# Sequence changes in an antibody Fv against a Marinobacter coiled coil domain-containing protein

Target, coiled coil domain-containing protein from Marinobacter (possibly one domain of it): MSLKDSLLKKLETRRDHWSKQVERLRAESEEEQARAEDEKAEAEVREKFAKRIQGVEDRMDQARSRMDELREAGEDKVDSLKGKVDDFLSSNEDEEDRSQASNQ

Starting binder, an antibody Fv with heavy chain (HC) and light chain (LC): VH: EVQLQQSGPELVKPGASVKISCKASGYTFTFYLMNWVKQSHGKSLEWIGNIDPENGGISYNQKFKGKATLTVDKSSTTAYMELRSLTSEDSAVYYCTRGDGYLKDMDYWGQGTTLTVSS VL: DIVMTQSHKFMSTSVGDRVSITCKASQDIYPEVAWYQQKPGQSPKLLIYSASRRFTGVPDRFTGSGSGTDFTFTISSVQAEDLAVYYCQQLYSKTHTFGGGTKLEIK

Predicted complex (target, then binder):
């Protein structure tokens, strides 16, 4: 597997993960809205999930942008794009690191 | 409608500790992260960390680990930051600010709490 | 460890002028950039998030743009009440960092 193909696969895998996360957030949003006691509570739930979904979709768009750059890249540019892709993927693992906060 | 009301100014001696409060109202407290930010006189803003009121999860700026301790009380919708082993370098205005971890913003800010550490 | 650089600490302008404040990141952080306004004696207020999205209630004269490492905050027609310090912020990495601020002065 080439470096380009390996990087594309990492980005595709991460994008697929985020796509499933969006589906879960949409389902949770519908469920919580259905349980809301009034119109104000329903609107608050909708706003919460709209922000969360937009954040994940923005990351998916960035993954697509890097995949497009890789597909257009000549062999000599792939090494420089590796650093950009690795930085992107490592920076978007923040949720895993939140579990490192030790209790007191 | 969203309001973050912070405790009043503090004048303390070096070596002491202080606990700053941030009372949230006008929204569901557990829906958003609570961030803390330091603004030193004549300097920019520094992010200290945040806490998720729903599950108690905390993220710290490594610079403030061991200096700051973040907690929440869901029943009073209040976030707290304790600063320990105070020095003159801790003199600053401290803000609480509400944020979303997915979209990543800091949309509503408290009025600030001035801390003066003086010998 | 991402550095946000606002190259101009001060900018002077007149009411009605178009002004642009720049912020450069030490790595690609798009689109996780926010812009804040801090008027004298007040706490910061969010104006722009996600590089280009206006926060609720923010007037249309405030816009954000940019990509990669280069970000711009623009006031299309400055008003007297726009006297403030403006900060950029990255929220891309675990440790969020702010620019040094740009004070906009109205002559």

All structures and binding outcomes here are model predictions, not experimental findings. Residues are numbered sequentially along each chain.

## The site and the starting interface

The binder sits on a helical, highly charged surface of the target. HC covers the stretch from E44 to R59, where K48, K51 and R52 supply positive charge. In CDR-H1, F31 lies against E44, V45 and K48, and T28 hydrogen-bonds to E44. In CDR-H3, Y102 covers R52 and V56, L103 covers K51 and Q54, and D100, D105 and D107 form salt bridges with R52 or K51. LC reaches further along: D28 pairs with R66 and K84, E32 with R59, and R53 with D58, while Y30 rests on Q62 and Y92 on S91.

Each variant below is built on the baseline, the best design so far. A variant predicted to bind better becomes the new baseline; otherwise the baseline stands.

## HC L103D

With L103D in CDR-H3, this binder is predicted to grip the target far worse. In the baseline, L103 rests on target K51 and Q54. The model places D103 without confidence, so its new contacts cannot be read. A likely reason is that a small, charged side chain cannot replace leucine's greasy surface, even with a lysine nearby.

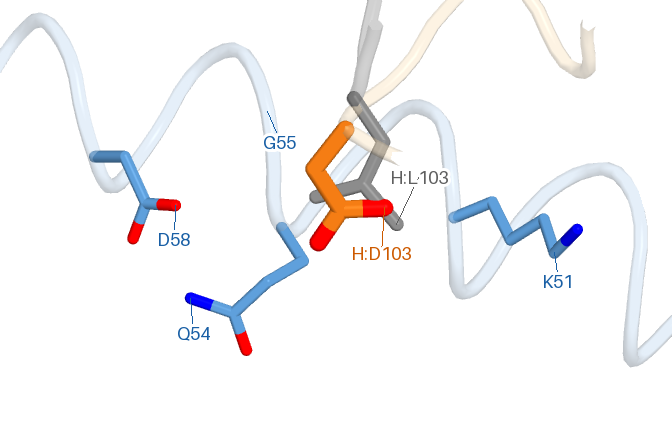
HC L103D near target K51, Q54, G55 and D58, with the old side chain in gray, the new one in orange, target residues in blue, and the variant laid onto the earlier design's pose. In every panel, a dashed line is a polar contact in that particular model; some don't hold up in repeat predictions, and the text doesn't count them.

## HC Y27W/F31Y/G101W with LC S93R

Engagement of the target by the Y27W/F31Y/G101W/S93R variant is predicted to wane sharply. F31 is the main contact among the four, against E44, V45 and K48; Y27 and G101 touch the target only lightly, and LC S93 has no steady contact. None of the new side chains is placed reliably. Added bulk at G101 may be hard to fit, but the changes come together and their effects cannot be separated.

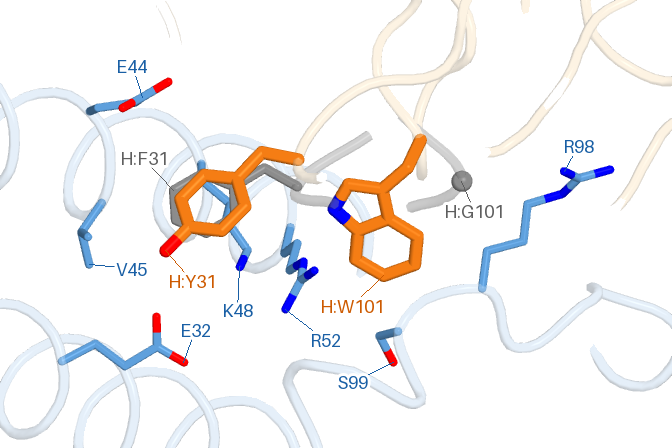
HC F31Y and G101W, with target residues including E44, V45, K48 and R52.

## HC Y102N

The Y102N variant of this binder is predicted to be far weaker than the baseline. Y102 covers target R52 and V56 with its side chain, and its backbone hydrogen-bonds to R59. The position of N102 is uncertain. Asparagine is smaller and has no aromatic ring, which probably leaves V56 and R52 poorly covered.

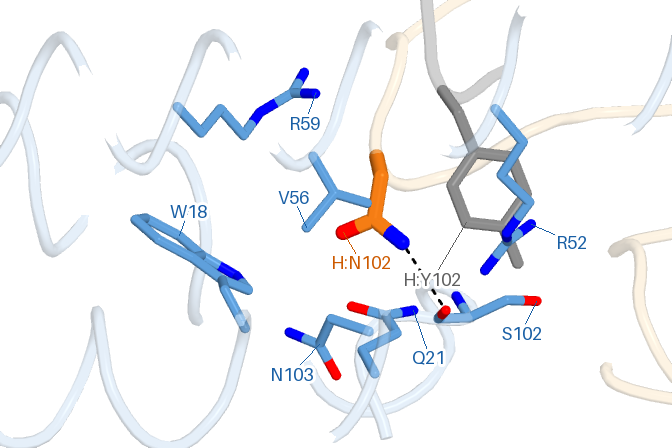
HC Y102N near target W18, Q21, R52, V56 and R59.

## HC G101D

Our calculations indicate that G101D strongly disfavors complex formation with the target. G101 merely grazes target R59 and R98, whereas D101 forms salt bridges with K48 and R52. Yet the pose shifts, and the backbone hydrogen bonds from F31 to R52 and from Y102 to R59 disappear. The new charge pairs apparently do not repay that disruption.

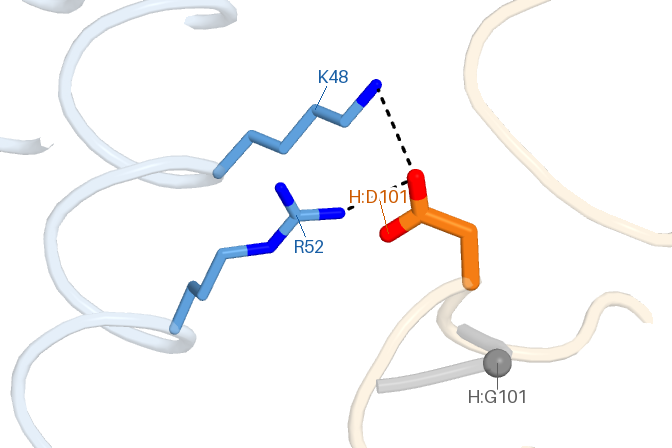
HC G101D near target K48 and R52, with the old binder laid onto the new pose.

## HC G101A

If one word had to sum up G101A, the prediction would be "worse", and by a large margin. The change adds a single methyl group where glycine lightly touches target R59 and R98, and A101 has no dependable placement. The contacts do not explain so large an effect; the loop may simply need glycine's small size or flexibility here.

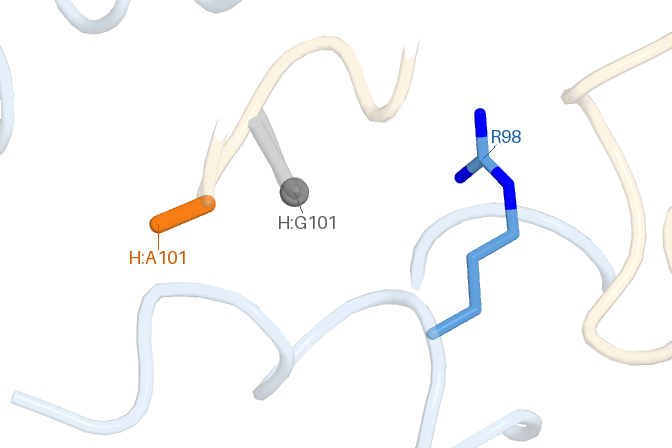
HC G101A near target R98.

## HC Y102E/D107E with LC Y92I/K94T

With Y102E/D107E in HC and Y92I/K94T in LC, this binder is predicted to grip the target far worse. In the baseline, Y102 covers R52 and V56, D107 pairs with K51, and LC Y92 and K94 rest on S91 and D94. None of the replacements is confidently placed. Two aromatic rings are lost at once, a plausible cause, though the variant does not isolate either.

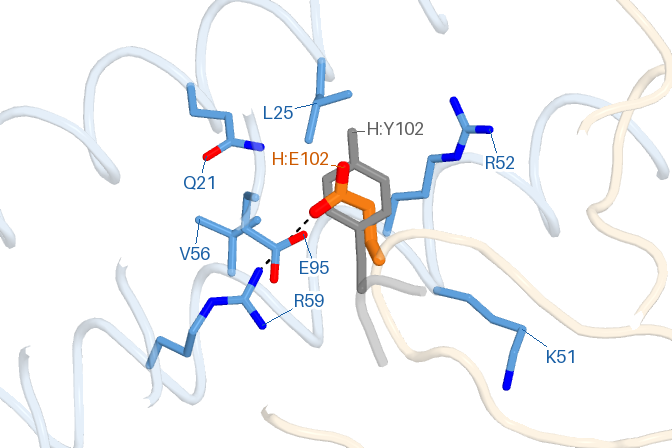
HC Y102E, with target residues including K51, R52, V56 and R59.

## HC Y27K/L33Y/I58T with LC R53L

Engagement of the target by the Y27K/L33Y/I58T/R53L variant is predicted to wane severely. The binder adopts a different pose, in which K27 lies against target R71 and its backbone hydrogen-bonds to E72. Y33 and T58 make no steady contact. LC R53 had covered Q54 and paired with D58; L53 only rests on D58. Leucine cannot form that salt bridge, which may contribute, but the altered pose blurs any single cause.

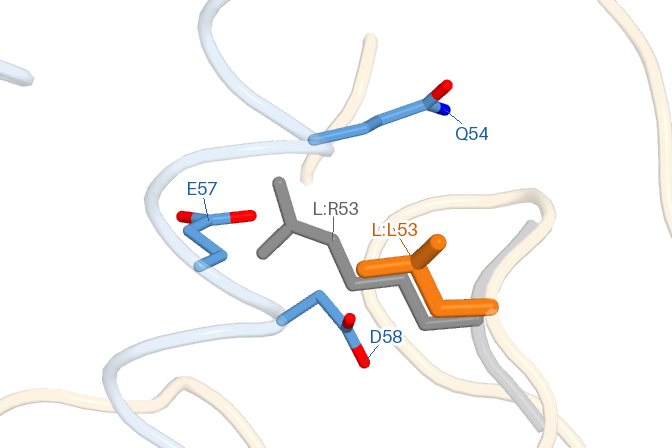
LC R53L near target Q54, E57 and D58, with the old binder laid onto the new pose.

## HC T28H/L33W/D105W with LC R53L

The T28H/L33W/D105W/R53L variant of this binder is predicted to be far weaker than the baseline. The changes replace T28, which hydrogen-bonds to E44; D105, which pairs with K51; and LC R53, which pairs with D58. L33 contributes little contact. The new side chains cannot be placed with confidence. Losing charge partners at D105 and R53 may matter, but the shares are unknown.

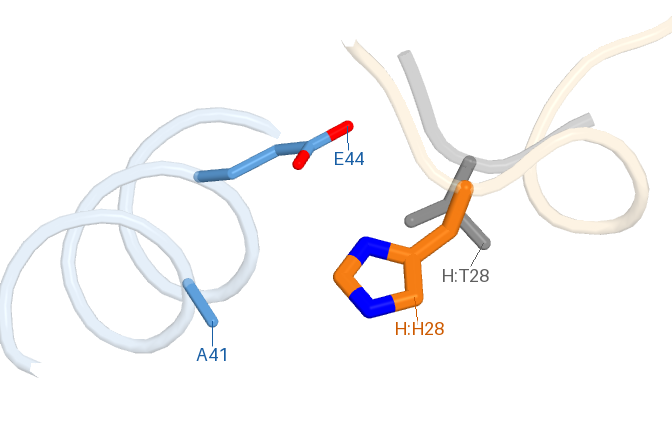
HC T28H near target A41 and E44.

## LC E32D

Our calculations indicate that E32D favors complex formation with the target. E32 pairs with target R59; D32 keeps that salt bridge and adds a hydrogen bond to Q62. The pose shifts: Y30 gains a backbone hydrogen bond to Q62 but its side chain leaves that residue, and the R53 salt bridge with D58 is lost. The shorter acid, keeping its charge, seems to suit this spot better. E32D joins the baseline.

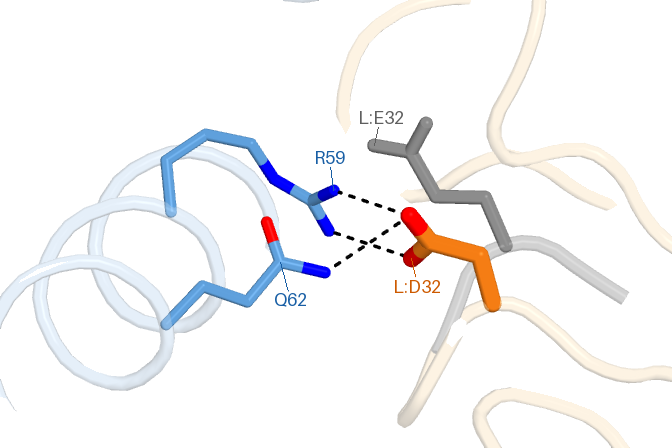
LC E32D near target R59 and Q62.

## HC F31Y/Y32I with LC D28N/Y92I

If one word had to sum up F31Y/Y32I/D28N/Y92I, the prediction would be "worse", again by a wide margin. F31 covers E44, V45 and K48, while Y32 brushes E47, K48 and K51. LC D28 pairs with R66, and Y92 lightly touches several residues, including D87 and F88. The new contacts are unresolved. Asparagine has no charge to offer R66, one possible contributor among four.

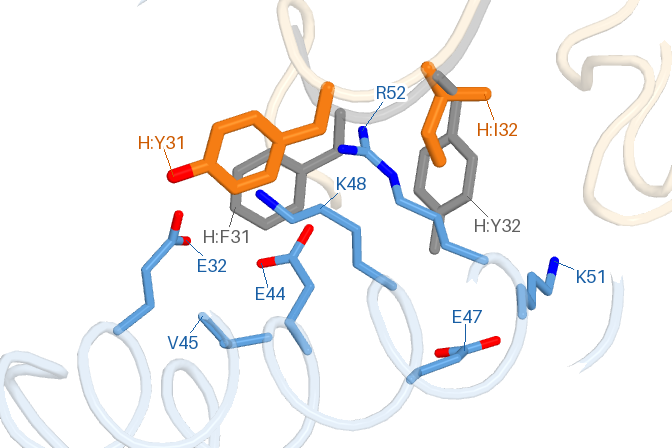
HC F31Y and Y32I, with target residues including E44, V45, E47, K48 and K51, and the variant laid onto the earlier design's pose.

## LC R53H

With R53H, this binder is predicted to grip the target far worse. Locally little seems lost: R53 contacts and hydrogen-bonds to Q54, and H53 does both while adding a hydrogen bond to D58. Elsewhere the pose shifts, costing HC L103 its contact with Q54 and HC D107 its salt bridge with K51. Those losses on the heavy chain are the likelier explanation.

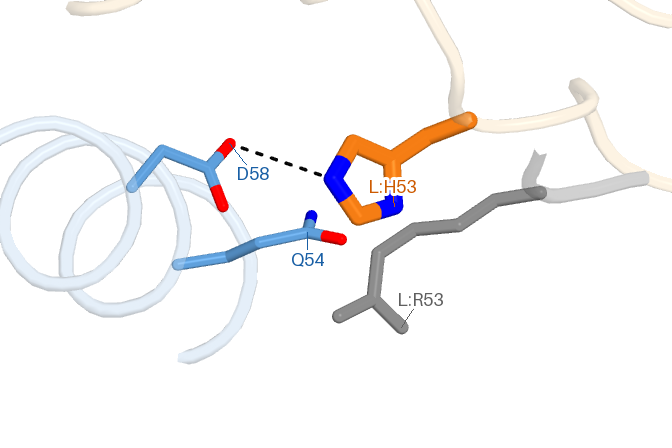
LC R53H near target Q54 and D58.

## LC Y30N

Engagement of the target by the Y30N variant is predicted to wane. The backbone hydrogen bond from position 30 to Q62 survives, and R53 regains its salt bridge with D58. However, D32 loses its hydrogen bond to Q62, and HC D100 no longer rests on K51. The small polar side chain probably supports the surrounding contacts less well than tyrosine.

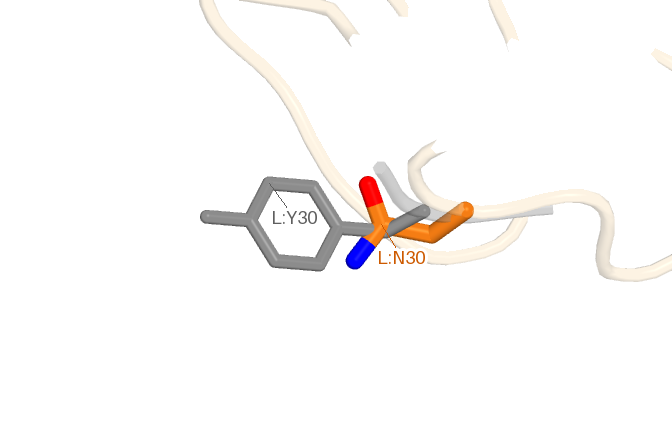
LC Y30N, with no target residue close enough to be drawn.

## HC Y32W/R98K/D107Y with LC S50Y

The Y32W/R98K/D107Y/S50Y variant of this binder is predicted to be stronger than the baseline. W32 now rests firmly on E47, K48 and K51, where Y32 only brushed them. Y107 exchanges a salt bridge with K51 for broad contact, and K98 no longer sets a like charge near that lysine. LC Y50 covers D58 and hydrogen-bonds to Q62, while Y30 gains contact with Q62 and R66. More aromatic surface is a reasonable explanation, but no single change can claim the gain. All four enter the baseline.

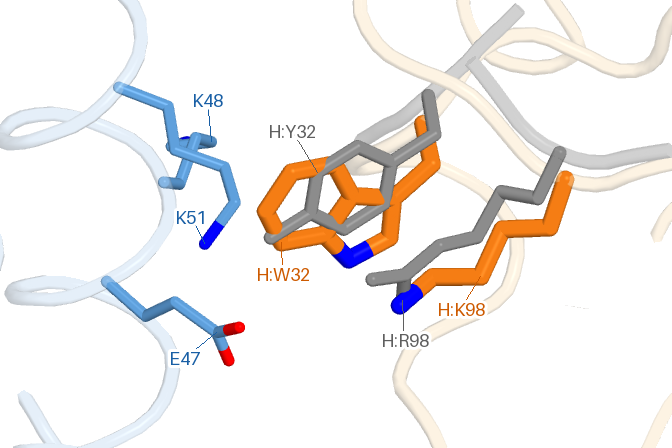
HC Y32W and R98K near target E47, K48 and K51.

## HC Y102N/L103F with LC D28E/Y92F

Our calculations indicate that Y102N/L103F/D28E/Y92F strongly disfavors complex formation with the target. N102 has only slight contact where Y102 covered R52 and V56. F103 moves from K51, Q54 and G55 to R52. E28 pairs with K84 instead of R66, and F92 keeps its neighbors but loses hydrogen bonds to D87 and the F88 backbone. W32 and Y107 also lose contacts. Phenylalanine lacks tyrosine's hydroxyl, which fits the loss at position 92, but the overall drop is shared.

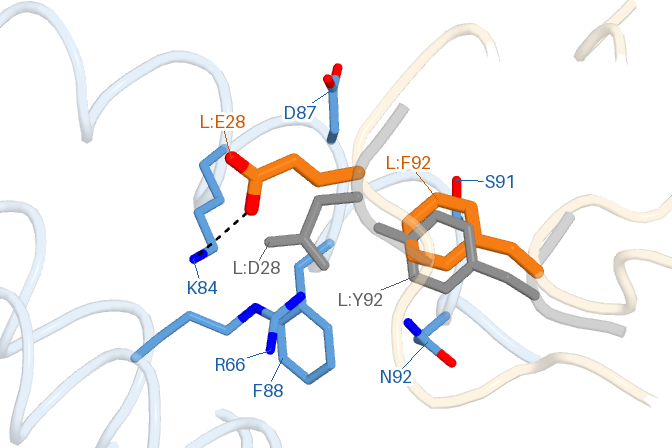
LC Y92F and D28E, with target residues including R66, K84, D87, F88 and S91.

## HC Y107D with LC D32F/Y50S/K94R

If one word had to sum up Y107D/D32F/Y50S/K94R, the prediction would be "worse", by a large step. Y107 covers K51, D32 pairs with R59 and hydrogen-bonds to Q62, and Y50 covers D58; K94 adds little. The replacements have no reliable positions. Phenylalanine cannot pair with R59, a probable part of the loss.

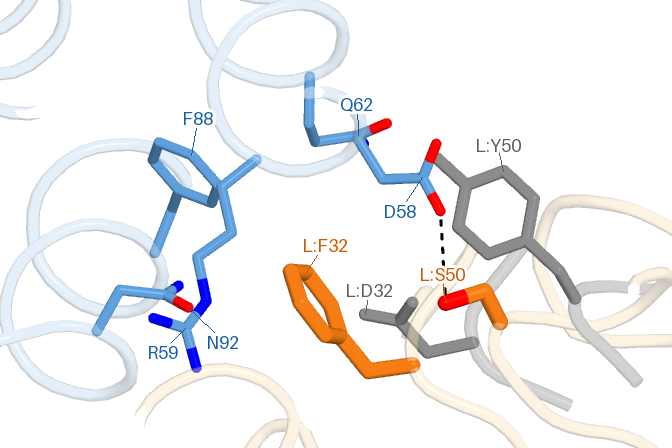
LC D32F and Y50S, with target residues including D58, R59 and Q62.

## LC D32K

With D32K, this binder is predicted to grip the target far worse. D32 forms a salt bridge with R59 and a hydrogen bond to Q62. K32 is not confidently positioned, but it places a positive charge where the target already has one, so repulsion is the likely problem.

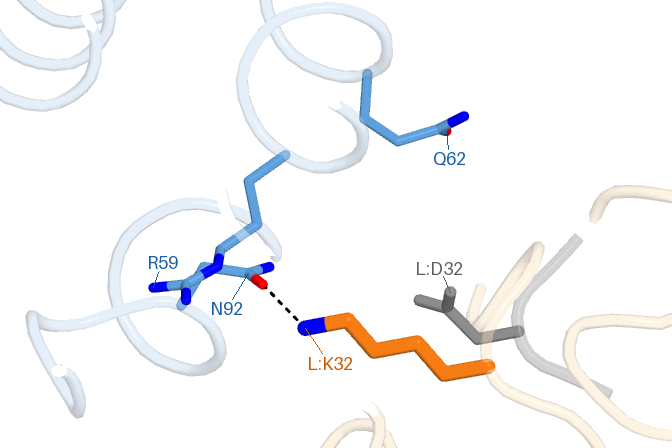
LC D32K near target R59, Q62 and N92.

## HC F31Y with LC Q27H/R53K/Y92F

Engagement of the target by the F31Y/Q27H/R53K/Y92F variant is predicted to wane markedly. F31 covers E44, V45 and K48; Q27 hydrogen-bonds to D87; R53 rests on Q54 and pairs with D58; and Y92 covers D87, F88 and S91 while hydrogen-bonding there. The model settles on no clear arrangement for the new side chains. Most of these changes are conservative, so the contacts alone do not account for the size of the drop.

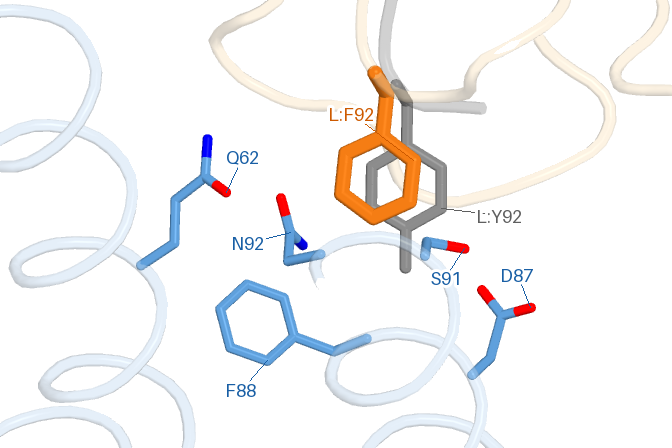
LC Y92F, with target residues including D87, F88 and S91, and the variant laid onto the earlier design's pose.

## The final design

The best design carries E32D and S50Y in LC and Y32W/R98K/D107Y in HC. It is predicted to bind far better than the starting binder, with a confidently modelled interface.

Final binder: VH: EVQLQQSGPELVKPGASVKISCKASGYTFTFWLMNWVKQSHGKSLEWIGNIDPENGGISYNQKFKGKATLTVDKSSTTAYMELRSLTSEDSAVYYCTKGDGYLKDMYYWGQGTTLTVSS VL: DIVMTQSHKFMSTSVGDRVSITCKASQDIYPDVAWYQQKPGQSPKLLIYYASRRFTGVPDRFTGSGSGTDFTFTISSVQAEDLAVYYCQQLYSKTHTFGGGTKLEIK

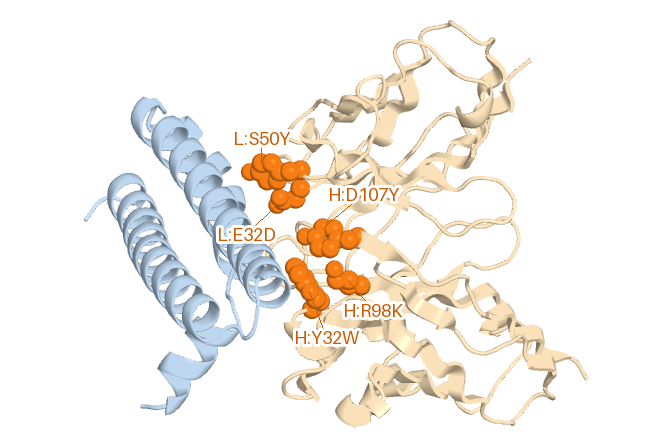
The whole final complex, with the target in pale blue, the binder in pale orange, and side chains that differ from the start as orange spheres.

## What this target wants from a binder

The predictions favor an aromatic and greasy heavy-chain surface over the target's E44 to V56 stretch. F31, W32, Y102, L103 and Y107 carry it, resting on V45, V56 and the long side chains of K48, K51 and R52. Single changes support keeping tyrosine at 102 rather than asparagine, and leucine at 103 rather than aspartate. Evidence for W32 and Y107 comes only from combined changes, as does the case against F31Y. Glycine at 101 is best left alone: alanine and aspartate each fare far worse there, even though aspartate gains salt bridges.

On the light chain, position 32 needs a negative charge facing R59. Aspartate is predicted to beat glutamate, and lysine is strongly disfavored. Arginine at 53 is favored over histidine, and tyrosine at 30 over asparagine. D28, facing R66, and Y50 and Y92, covering D58 and the D87 to S91 stretch, also look useful, though no change isolates them. Above all, the predictions caution against positive charge beside R59, small polar replacements for the aromatic anchors, and new salt bridges bought at the cost of the overall pose.